The target is ribosome-binding factor A from Gammaproteobacteria: MAQGIDRPRRVGHLIQRQLAEILREELRDEIPGLVSITGVDMSRDLRHATTYVSLIGGNNDGKALIDVLKEHRHSLRSALSRSLNLRFTPEIHFRYDKTIEHGVRLSNLITEANAMRPNDDVDDGA

The starting binder is a nanobody, numbered sequentially along its chain: QVQLQESGGGLVQAGGSLRLSCAASGNTDSIDIMGWYRQAPGKEREFVAAIDRGGRAEYADSVKGRFTISRDNAKNTVYLQMNSLKPEDTAVYYCASNFFIYWGQGTQVTVSS

Here is the predicted structure of the unmutated complex.
């Protein structure tokens, strides 16, 4: 029971690592910047992998990234099949992950707040 | 959990050069992309450069041709070579990894005219 719940997550992490390498090796010249796979959400039957991607550089054109990935979906699935020891290779669906933009903005606000007040010296005894 | 430590900041004259380093420690197997952002007083933090494990780099337009990012995967360290520095490059430079999950403390770069 618990093993069955963990298997989609384990397969998802495996796909995340392998797809990241495949993208760097096979689509480097077609991707408009630095791509990262921020997560893979596996269906419970292991037939569908929703792959979340983000882009640094390339004018942050997420649409262009998604279009390139969709165009090569079958070749990426074939490369994944060759690199994984799975009974069958899931269908790969790509989504653009906008959390990088929100994370930078939040980090910026936190840094400004910290810079404007003394370091928290609770129990620093000095 | 990953800690990032910047070094190499300082005061330099316009036209000069400076090299920043950022060493990662902790669970470094989880690090894919490392990079640099900078923040001048009163401005938003902005992207400078980033590099992936394979050595592919991206740069902000304002630094292309003057800055070079490089990476030593064995040392989990990223470097930013900054040449032809201008007063507008003055900022606190932050090392970052994994889409801003991990940030360093920042290192001040001041370029005098």
């Amino acid at each position: 029971m618990a093993q069955g719940i963990d298997r989609p997550r384990r397969v998802g992490h495996l796909i995340q690592r392998q797809l990241a390498e495949i993208l760097r090796e096979e689509l480097r010249d077609e991707i408009p910047g630095l791509v990262s796979i921020t997560g893979v959400d596996m269906s419970r039957d292991l037939r569908h992998a929703t792959t979340y991607v983000s882009l640094i550089g390339g004018n942050n054109d997420g649409k262009a990234l998604i279009d390139v990935l969709k165009e090569h979906r079958h070749s990426l699935r074939s490369a994944l099949s060759r690199s994984l020891n799975l009974r069958f290779t899931p269908e790969i669906h790509f989504r653009y992950d906008k959390t990088i933009e929100h994370g930078v903005r939040l980090s910026n606000l936190i840094t400004e707040a910290n810079a404007m007040r003394p370091n928290d010296d609770v129990d620093d005894g000095a | 959990q990953v800690q990032l430590q910047e070094s190499g900041g300082g005061l330099v004259q316009a036209g000069g050069s400076l090299r920043l380093s950022c060493a990662a420690s902790g669970n470094t197997d989880s690090i894919d992309i490392m990079g640099w952002y900078r923040q001048a007083p009163g401005k938003e933090r902005e992207f400078v450069a980033a590099i992936d494990r394979g050595g592919r780099a991206e740069y902000a337009d304002s630094v292309k041709g003057r800055f070079t990012i490089s990476r030593d995967n064995a040392k989990n360290t990223v470097y930013l070579q900054m040449n032809s520095l201008k007063p507008e490059d003055t900022a606190v430079y932050y090392c970052a990894s994994n889409f801003f999950i991990y940030w360093g403390q920042g290192t001040q770069v001041t370029v005098s005219s």

All structures and binding effects described here are computed estimates that await experimental confirmation.

The first variant combines the binder replacements S30N, I33V and F99A. Ser30 has no stable partner, Ile33 rests against target Ser36 and Ile56, and Phe99 covers target Ser36, Thr38, Ser54 and Ile100. The predicted binding outcome, relative to the starting design, is a gain, and this variant becomes the baseline.

Asn30 hydrogen-bonds to target Gln16 and Arg17, while Val33 keeps its predecessor's contacts and adds target Leu34. Ala99 still meets target Thr38 and Ile100, and its backbone bonds to target Ser36. Smaller side chains may let the loops settle closer, but no single replacement can be credited.

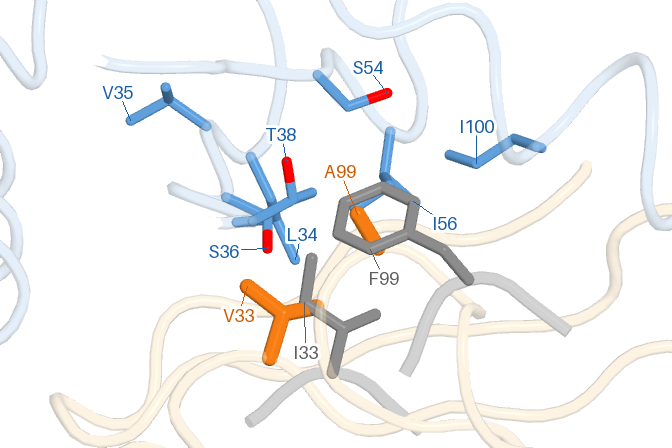
F99A and I33V are shown with target Leu34, Ser36, Thr38, Ile56 and Ile100, with old side chains gray, new ones orange and target residues blue. Throughout, dashed lines are the polar contacts of just the one model drawn; a bond that most other predictions lack is treated as absent in the text.

D32Y replaces a binder aspartate that forms a salt bridge with target Arg24. The variant's affinity is estimated to be lower than that of the baseline, so Asp32 stays. The tyrosine lies against target Ala20, and binder Asn30 loses its hold on target Gln16 and Arg17. A nonpolar contact probably cannot repay the lost polar interactions.

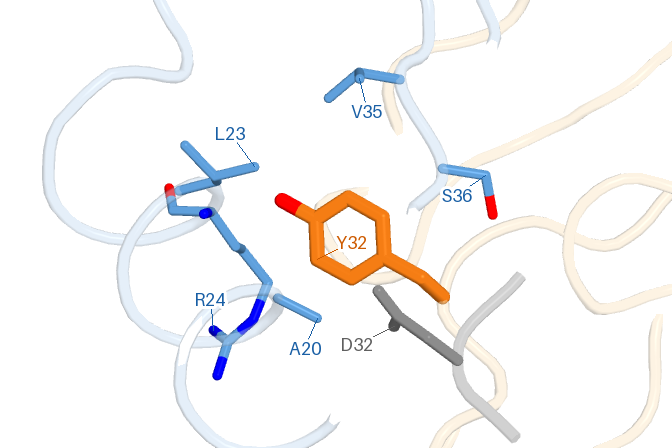
D32Y is shown with target Ala20, Leu23, Arg24, Val35 and Ser36.

D52S shortens a CDR2 residue that leans on target Arg24. The modelled effect on binding is negative, and Asp52 is retained. Serine only grazes target Arg24 and Leu34, suggesting that the aspartate's reach, its negative charge beside the arginine, or both are useful.

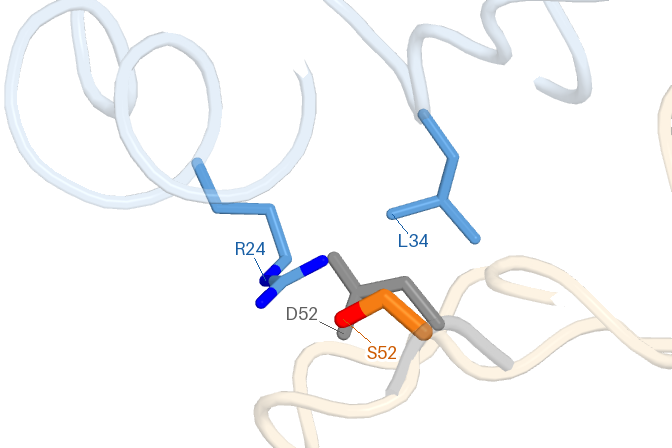
D52S is shown with target Arg24 and Leu34.

R53E reverses the charge of a binder residue that scarcely reaches target Arg24. The replacement is predicted to be favorable for binding and joins the baseline. Glu53 forms a salt bridge with target Arg24, plausibly turning repulsion into attraction. Binder Asp32 gives up that arginine and instead hydrogen-bonds to target Ser36 and the Ile37 backbone, while binder Asn30 loses its hydrogen bonds to target Gln16 and Arg17.

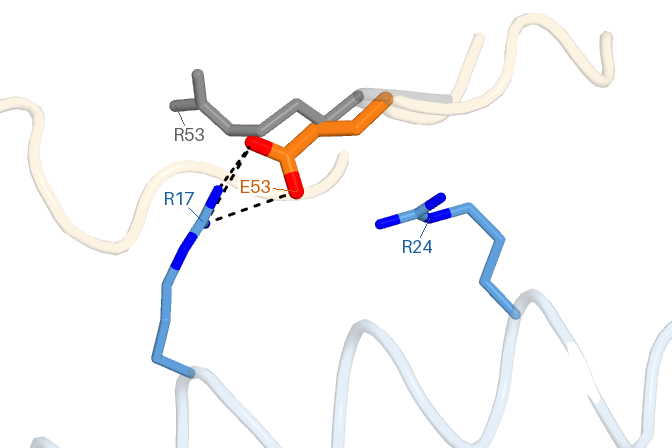
R53E is shown with target Arg17 and Arg24.

F100Y adds a hydroxyl to a CDR3 ring that sits against target Ile56 and Ile100. The computed binding outcome is a wash, and the baseline keeps Phe100. Tyr100 finds no lasting partner, while binder Asn98 gains a hydrogen bond to the backbone of target Ile37. The ring's contacts may therefore be worth little, or be offset by gains nearby.

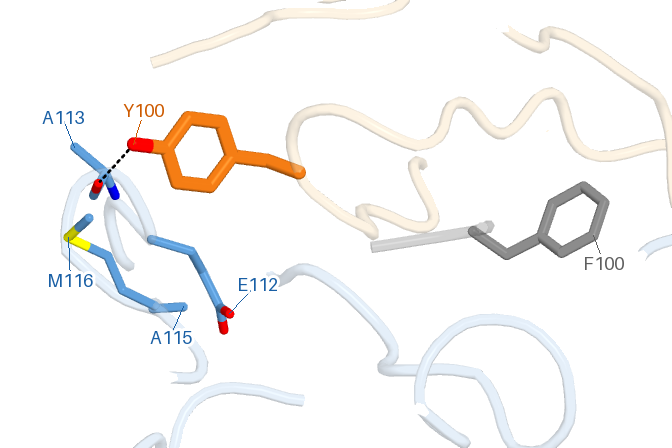
F100Y is shown with target Glu112, Ala113, Ala115 and Met116, with the old binder laid onto the new pose.

D32S, G54E and F100L come together. Binder Asp32 bonds to target Ser36 and the Ile37 backbone, Gly54 brushes target Arg24, and Phe100 contacts target Ile56 and Ile100. This variant's affinity is estimated to be far below that of the baseline, and it is set aside.

Glu54 gains a salt bridge with target Arg24, but Ser32 keeps only the bond to target Ser36, and Leu100 only the contact with target Ile100. A loosened grip on the target's strands may outweigh the new charge pair, though the individual effects cannot be separated.

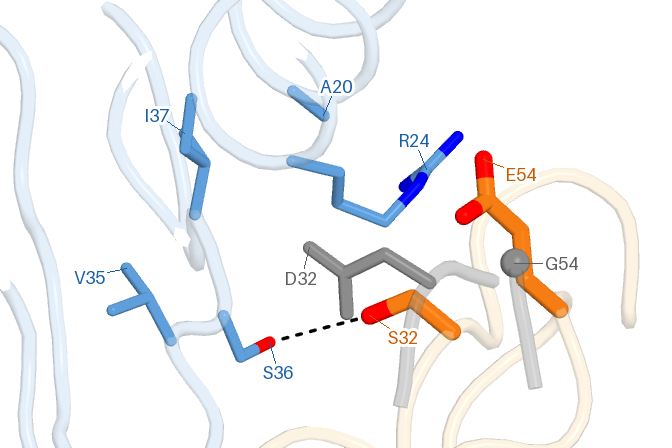
D32S and G54E are shown with target Ala20, Arg24, Ser36 and Ile37.

V33A trims the binder valine nestled against target Leu34, Ser36 and Ile56. The predicted effect on binding is strongly negative, so Val33 stays. Alanine retains just a glancing contact with target Ile56, and binder Asp32 leaves target Ser36 for Arg24. Valine appears both to fill this largely hydrophobic patch and to hold its neighbor in place.

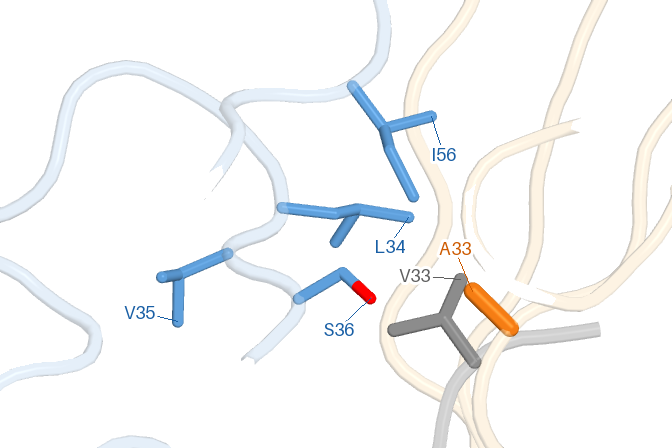
V33A is shown with target Leu34, Val35, Ser36 and Ile56.

Another variant combines D32Y, R56F and F100Y. Binder Asp32 engages target Ser36 and Ile37, and Phe100 meets target Ile56 and Ile100. Binder Arg56 lies along target Leu34 and hydrogen-bonds to the target backbone at Arg28, Ile31 and Gly33. The combination is predicted to be highly unfavorable for binding and is dropped.

No reliable bound arrangement emerges, so new contacts cannot be assigned. Phenylalanine cannot supply arginine's hydrogen bonds, which may compound the cost seen earlier for D32Y alone.

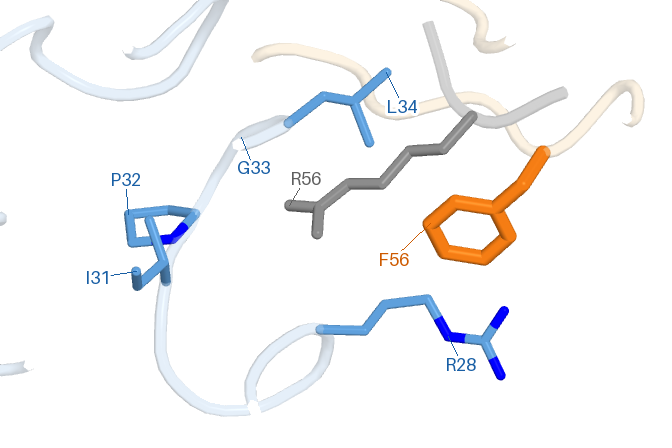
R56F is shown with target Arg28, Ile31, Pro32, Gly33 and Leu34.

A50T enlarges a binder residue in marginal contact with target Leu34 and Ile56. Against the baseline, the computed binding outcome is a large loss, and Ala50 remains. The binder cannot be placed with confidence, so contacts offer no explanation. There may simply be too little room for a branched, polar side chain.

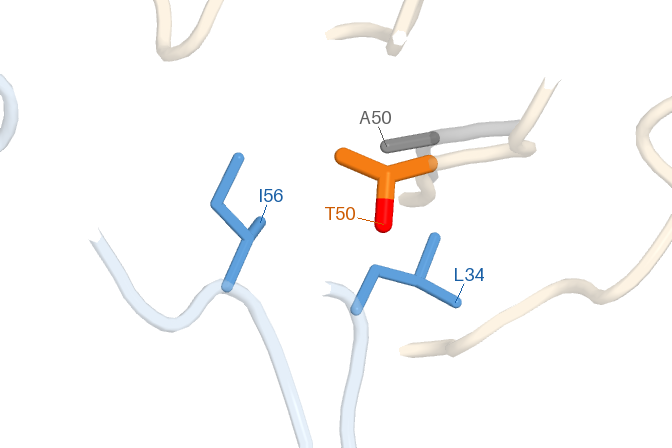
A50T is shown with target Leu34 and Ile56.

D29N, N30T and V33D all alter CDR1, where Asp29 skims target Arg17, Asn30 touches target Gln16, and Val33 sits on target Leu34, Ser36 and Ile56. The variant's estimated affinity is much lower than that of the baseline, which stands. Its position on the target is uncertain. Burying a carboxylate against leucine and isoleucine would be costly, but the other replacements may also contribute.

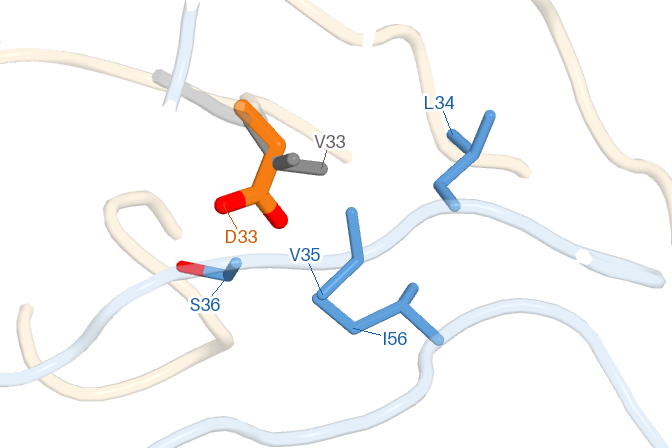
V33D is shown with target Leu34, Ser36 and Ile56, with the variant laid onto the earlier design's pose.

D32L removes the binder carboxylate that bonds to target Ser36 and the Ile37 backbone. The modelled effect on binding is sharply negative, and the replacement is discarded. Leucine touches only target Ala20. Because it branches much as aspartate does, the likely deficit is its inability to make side-chain hydrogen bonds.

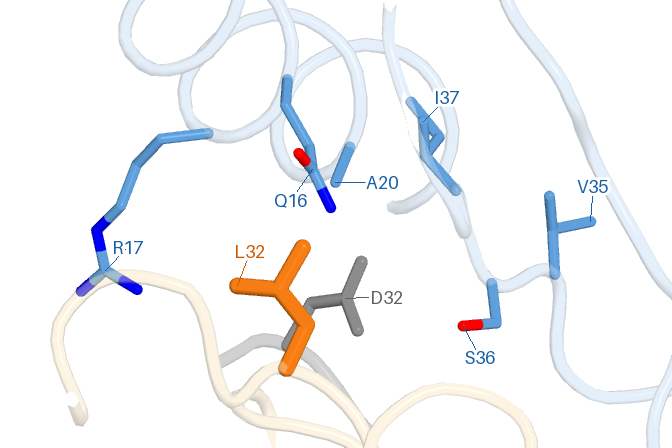
D32L is shown with target Ala20, Val35, Ser36 and Ile37.

F100G removes the binder ring that contacts target Ile56 and Ile100. The replacement is predicted to be highly favorable for binding and enters the baseline.

Glycine itself hardly meets target Thr99 and Ile100, but contacts appear elsewhere. Binder Asn98 and Asn30 bond to the target backbone at Ile37 and His13, respectively, and binder Tyr37 settles against target Ile100, although binder Trp103 leaves target Val104. Less bulk, or glycine's greater backbone freedom, probably lets the surrounding surface fit better.

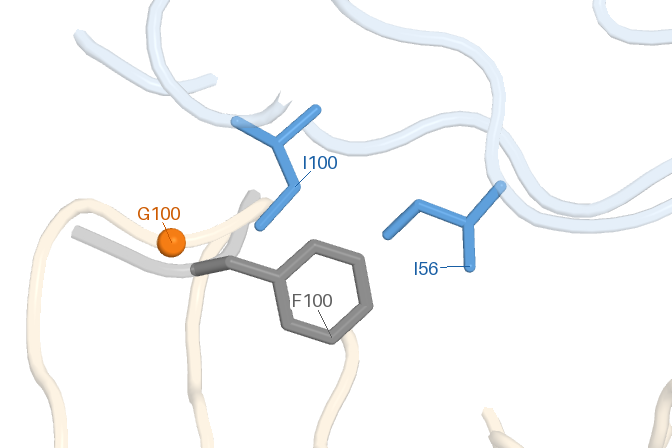
F100G is shown with target Ile56 and Ile100.

D52T, G100A and I101V are introduced together. Binder Asp52 rests on target Arg24, Gly100 lies at the fringe of target Thr99 and Ile100, and Ile101 contacts target Thr38 and Thr99. The predicted binding outcome is a large loss relative to the baseline, and none is kept.

The binder shifts, and its Asp32 lets go of target Ser36. Thr52 meets target Arg24 and Leu34, while Ala100 and Val101 only brush target Thr99. Lost charge, a stiffer CDR3 and thinner packing are all possible causes.

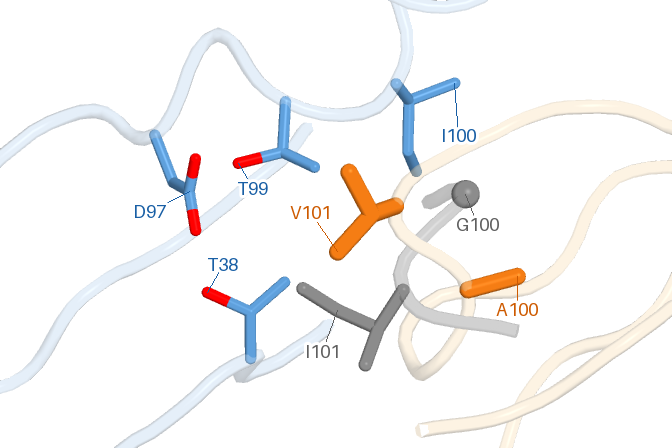
I101V and G100A are shown with target Thr38, Asp97, Thr99 and Ile100.

D52E, R56N and N98F change the binder aspartate beside target Arg24, the arginine bonded to the target backbone at Arg28, Ile31 and Gly33, and the asparagine bonded to the backbone of target Ile37. Affinity is estimated to be lower than that of the baseline, which is unchanged.

Glu52 forms salt bridges with target Arg24 and Arg28, Asn56 leans on target Arg28, and Phe98 covers target Ile56 and Ile100. The hydrogen bonds from binder positions 56 and 98 are gone, however, and the new contacts apparently do not make up for what is lost.

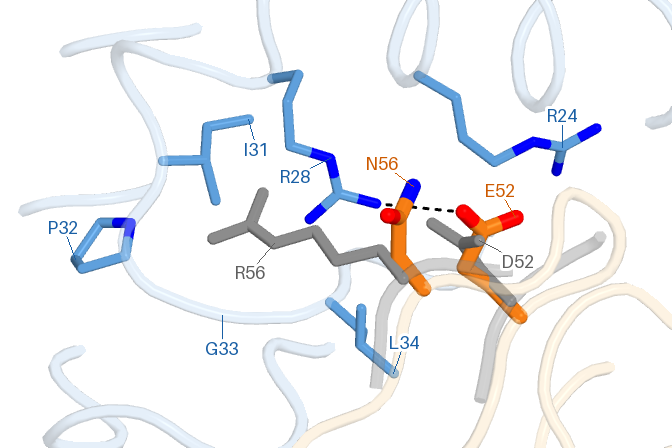
R56N and D52E are shown with target Arg24, Arg28, Ile31, Gly33 and Leu34.

D32M puts a flexible, nonpolar chain where binder Asp32 bonds to target Ser36 and Ile37. The computed effect on binding is negative, so aspartate stays. Methionine spreads over target Ala20, Val35, Ser36 and Ile37 without hydrogen-bonding to them. As with tyrosine and leucine, nonpolar contact seems a poor substitute for the carboxylate's interactions.

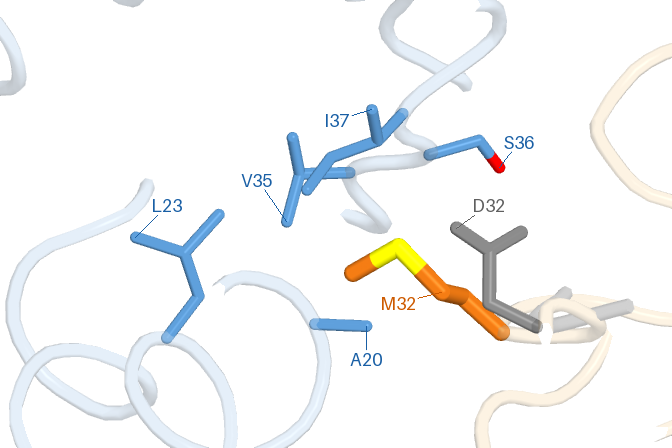
D32M is shown with target Ala20, Leu23, Val35, Ser36 and Ile37.

A50W introduces an indole where binder Ala50 lightly touches target Leu34 and Ile56. It is predicted to be very unfavorable for binding and is not adopted. Tryptophan reaches target Ile56, but the binder moves, separating its Val33 from target Ser36 and its Tyr37 from target Ile100. Together with A50T, this suggests that position 50 must stay small for the rest of the interface to seat.

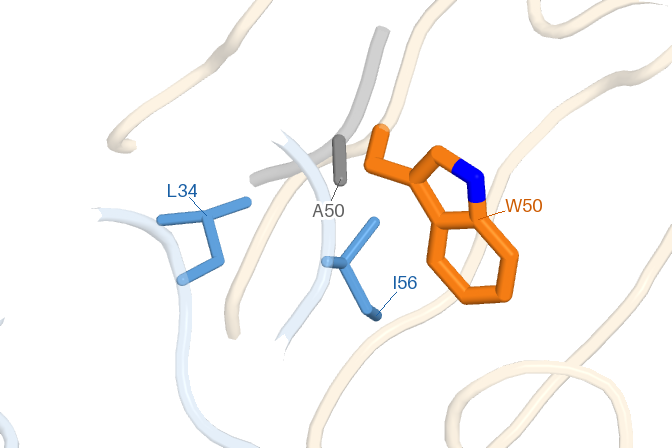
A50W is shown with target Leu34 and Ile56.

D52S is now made in the baseline carrying Glu53 and Gly100, where Asp52 still rests on target Arg24. The modelled binding outcome is a large loss, and Asp52 is kept. Serine again makes only faint contact with target Arg24 and Leu34, while binder Phe47 and Arg56 lose their packing against target Gly57 and Arg28, respectively. The neighboring Glu53 apparently does not make the aspartate redundant.

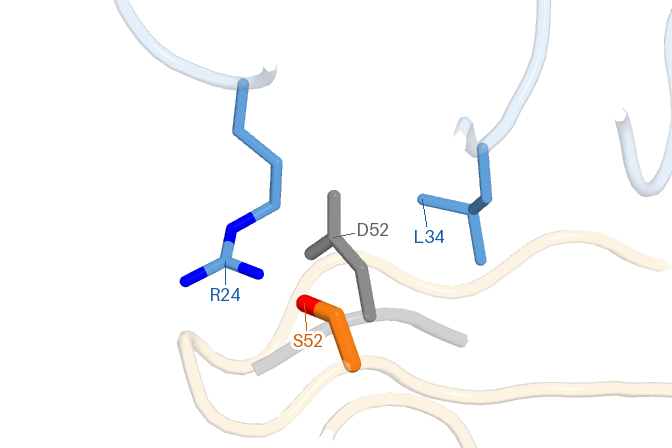
D52S is shown beside target Arg24 and Leu34.

D52Q exchanges the same aspartate beside target Arg24 for a longer, neutral amide. The variant's affinity is estimated to be far lower than that of the baseline, and it is set aside. Gln52 contacts target Arg24 and Leu34 and bonds to the backbone of target Val35, but the binder shifts and its Asp32 loses target Ser36 and Ile37. Since shorter and longer neutral residues both fare worse, a compact negative side chain probably suits this site.

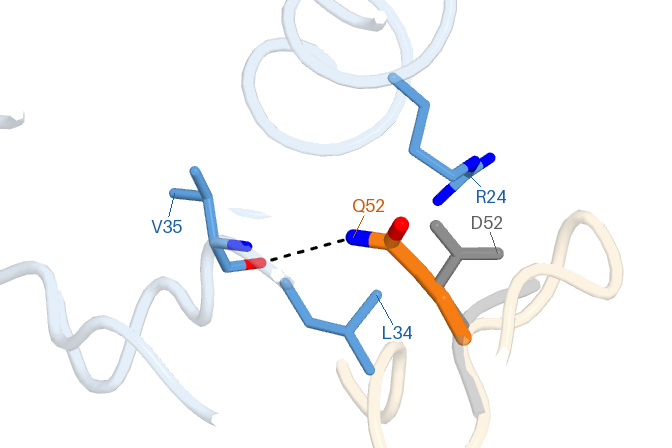
D52Q is shown with target Arg24, Leu34 and Val35.

The best design overall carries S30N, I33V, R53E, F99A and F100G. It is predicted to bind far better than the starting nanobody, with a confidently modelled interface.

Its sequence is: QVQLQESGGGLVQAGGSLRLSCAASGNTDNIDVMGWYRQAPGKEREFVAAIDEGGRAEYADSVKGRFTISRDNAKNTVYLQMNSLKPEDTAVYYCASNAGIYWGQGTQVTVSS

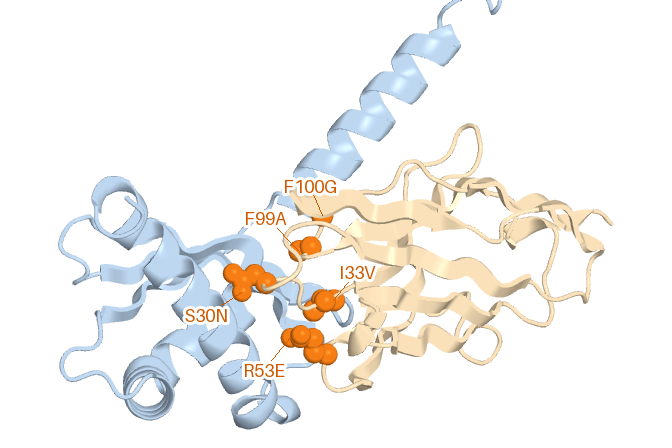
The whole final complex is shown with the target pale blue, the binder pale orange and the side chains that differ from the start as orange spheres.

The predictions favor a binder that combines hydrogen bonds to the target's backbone with modest hydrophobic packing on its strands. In CDR1, this means aspartate at position 32 for target Ser36 and Ile37, and a valine-sized nonpolar residue at 33 for target Leu34 and Ile56. Binder Asn30, Arg56 and Asn98 also bond to the target backbone, and Ile101 lies against target Thr38 and Thr99, although no variant isolates their contributions. Facing the target's basic helix, acidic residues are favored: a short aspartate at 52 against target Arg24, and glutamate at 53 pairing with target Arg17 and Arg24.

Elsewhere the predictions favor leaving room, with alanine at binder position 50 and glycine at 100, alongside the alanine carried at 99. They argue against enlarging position 50, shrinking 33 to alanine, neutralizing 52, or trading the polar bonds at 32 for hydrophobic bulk. On this target, an added local contact is not expected to help if it pulls the rest of the binder out of place.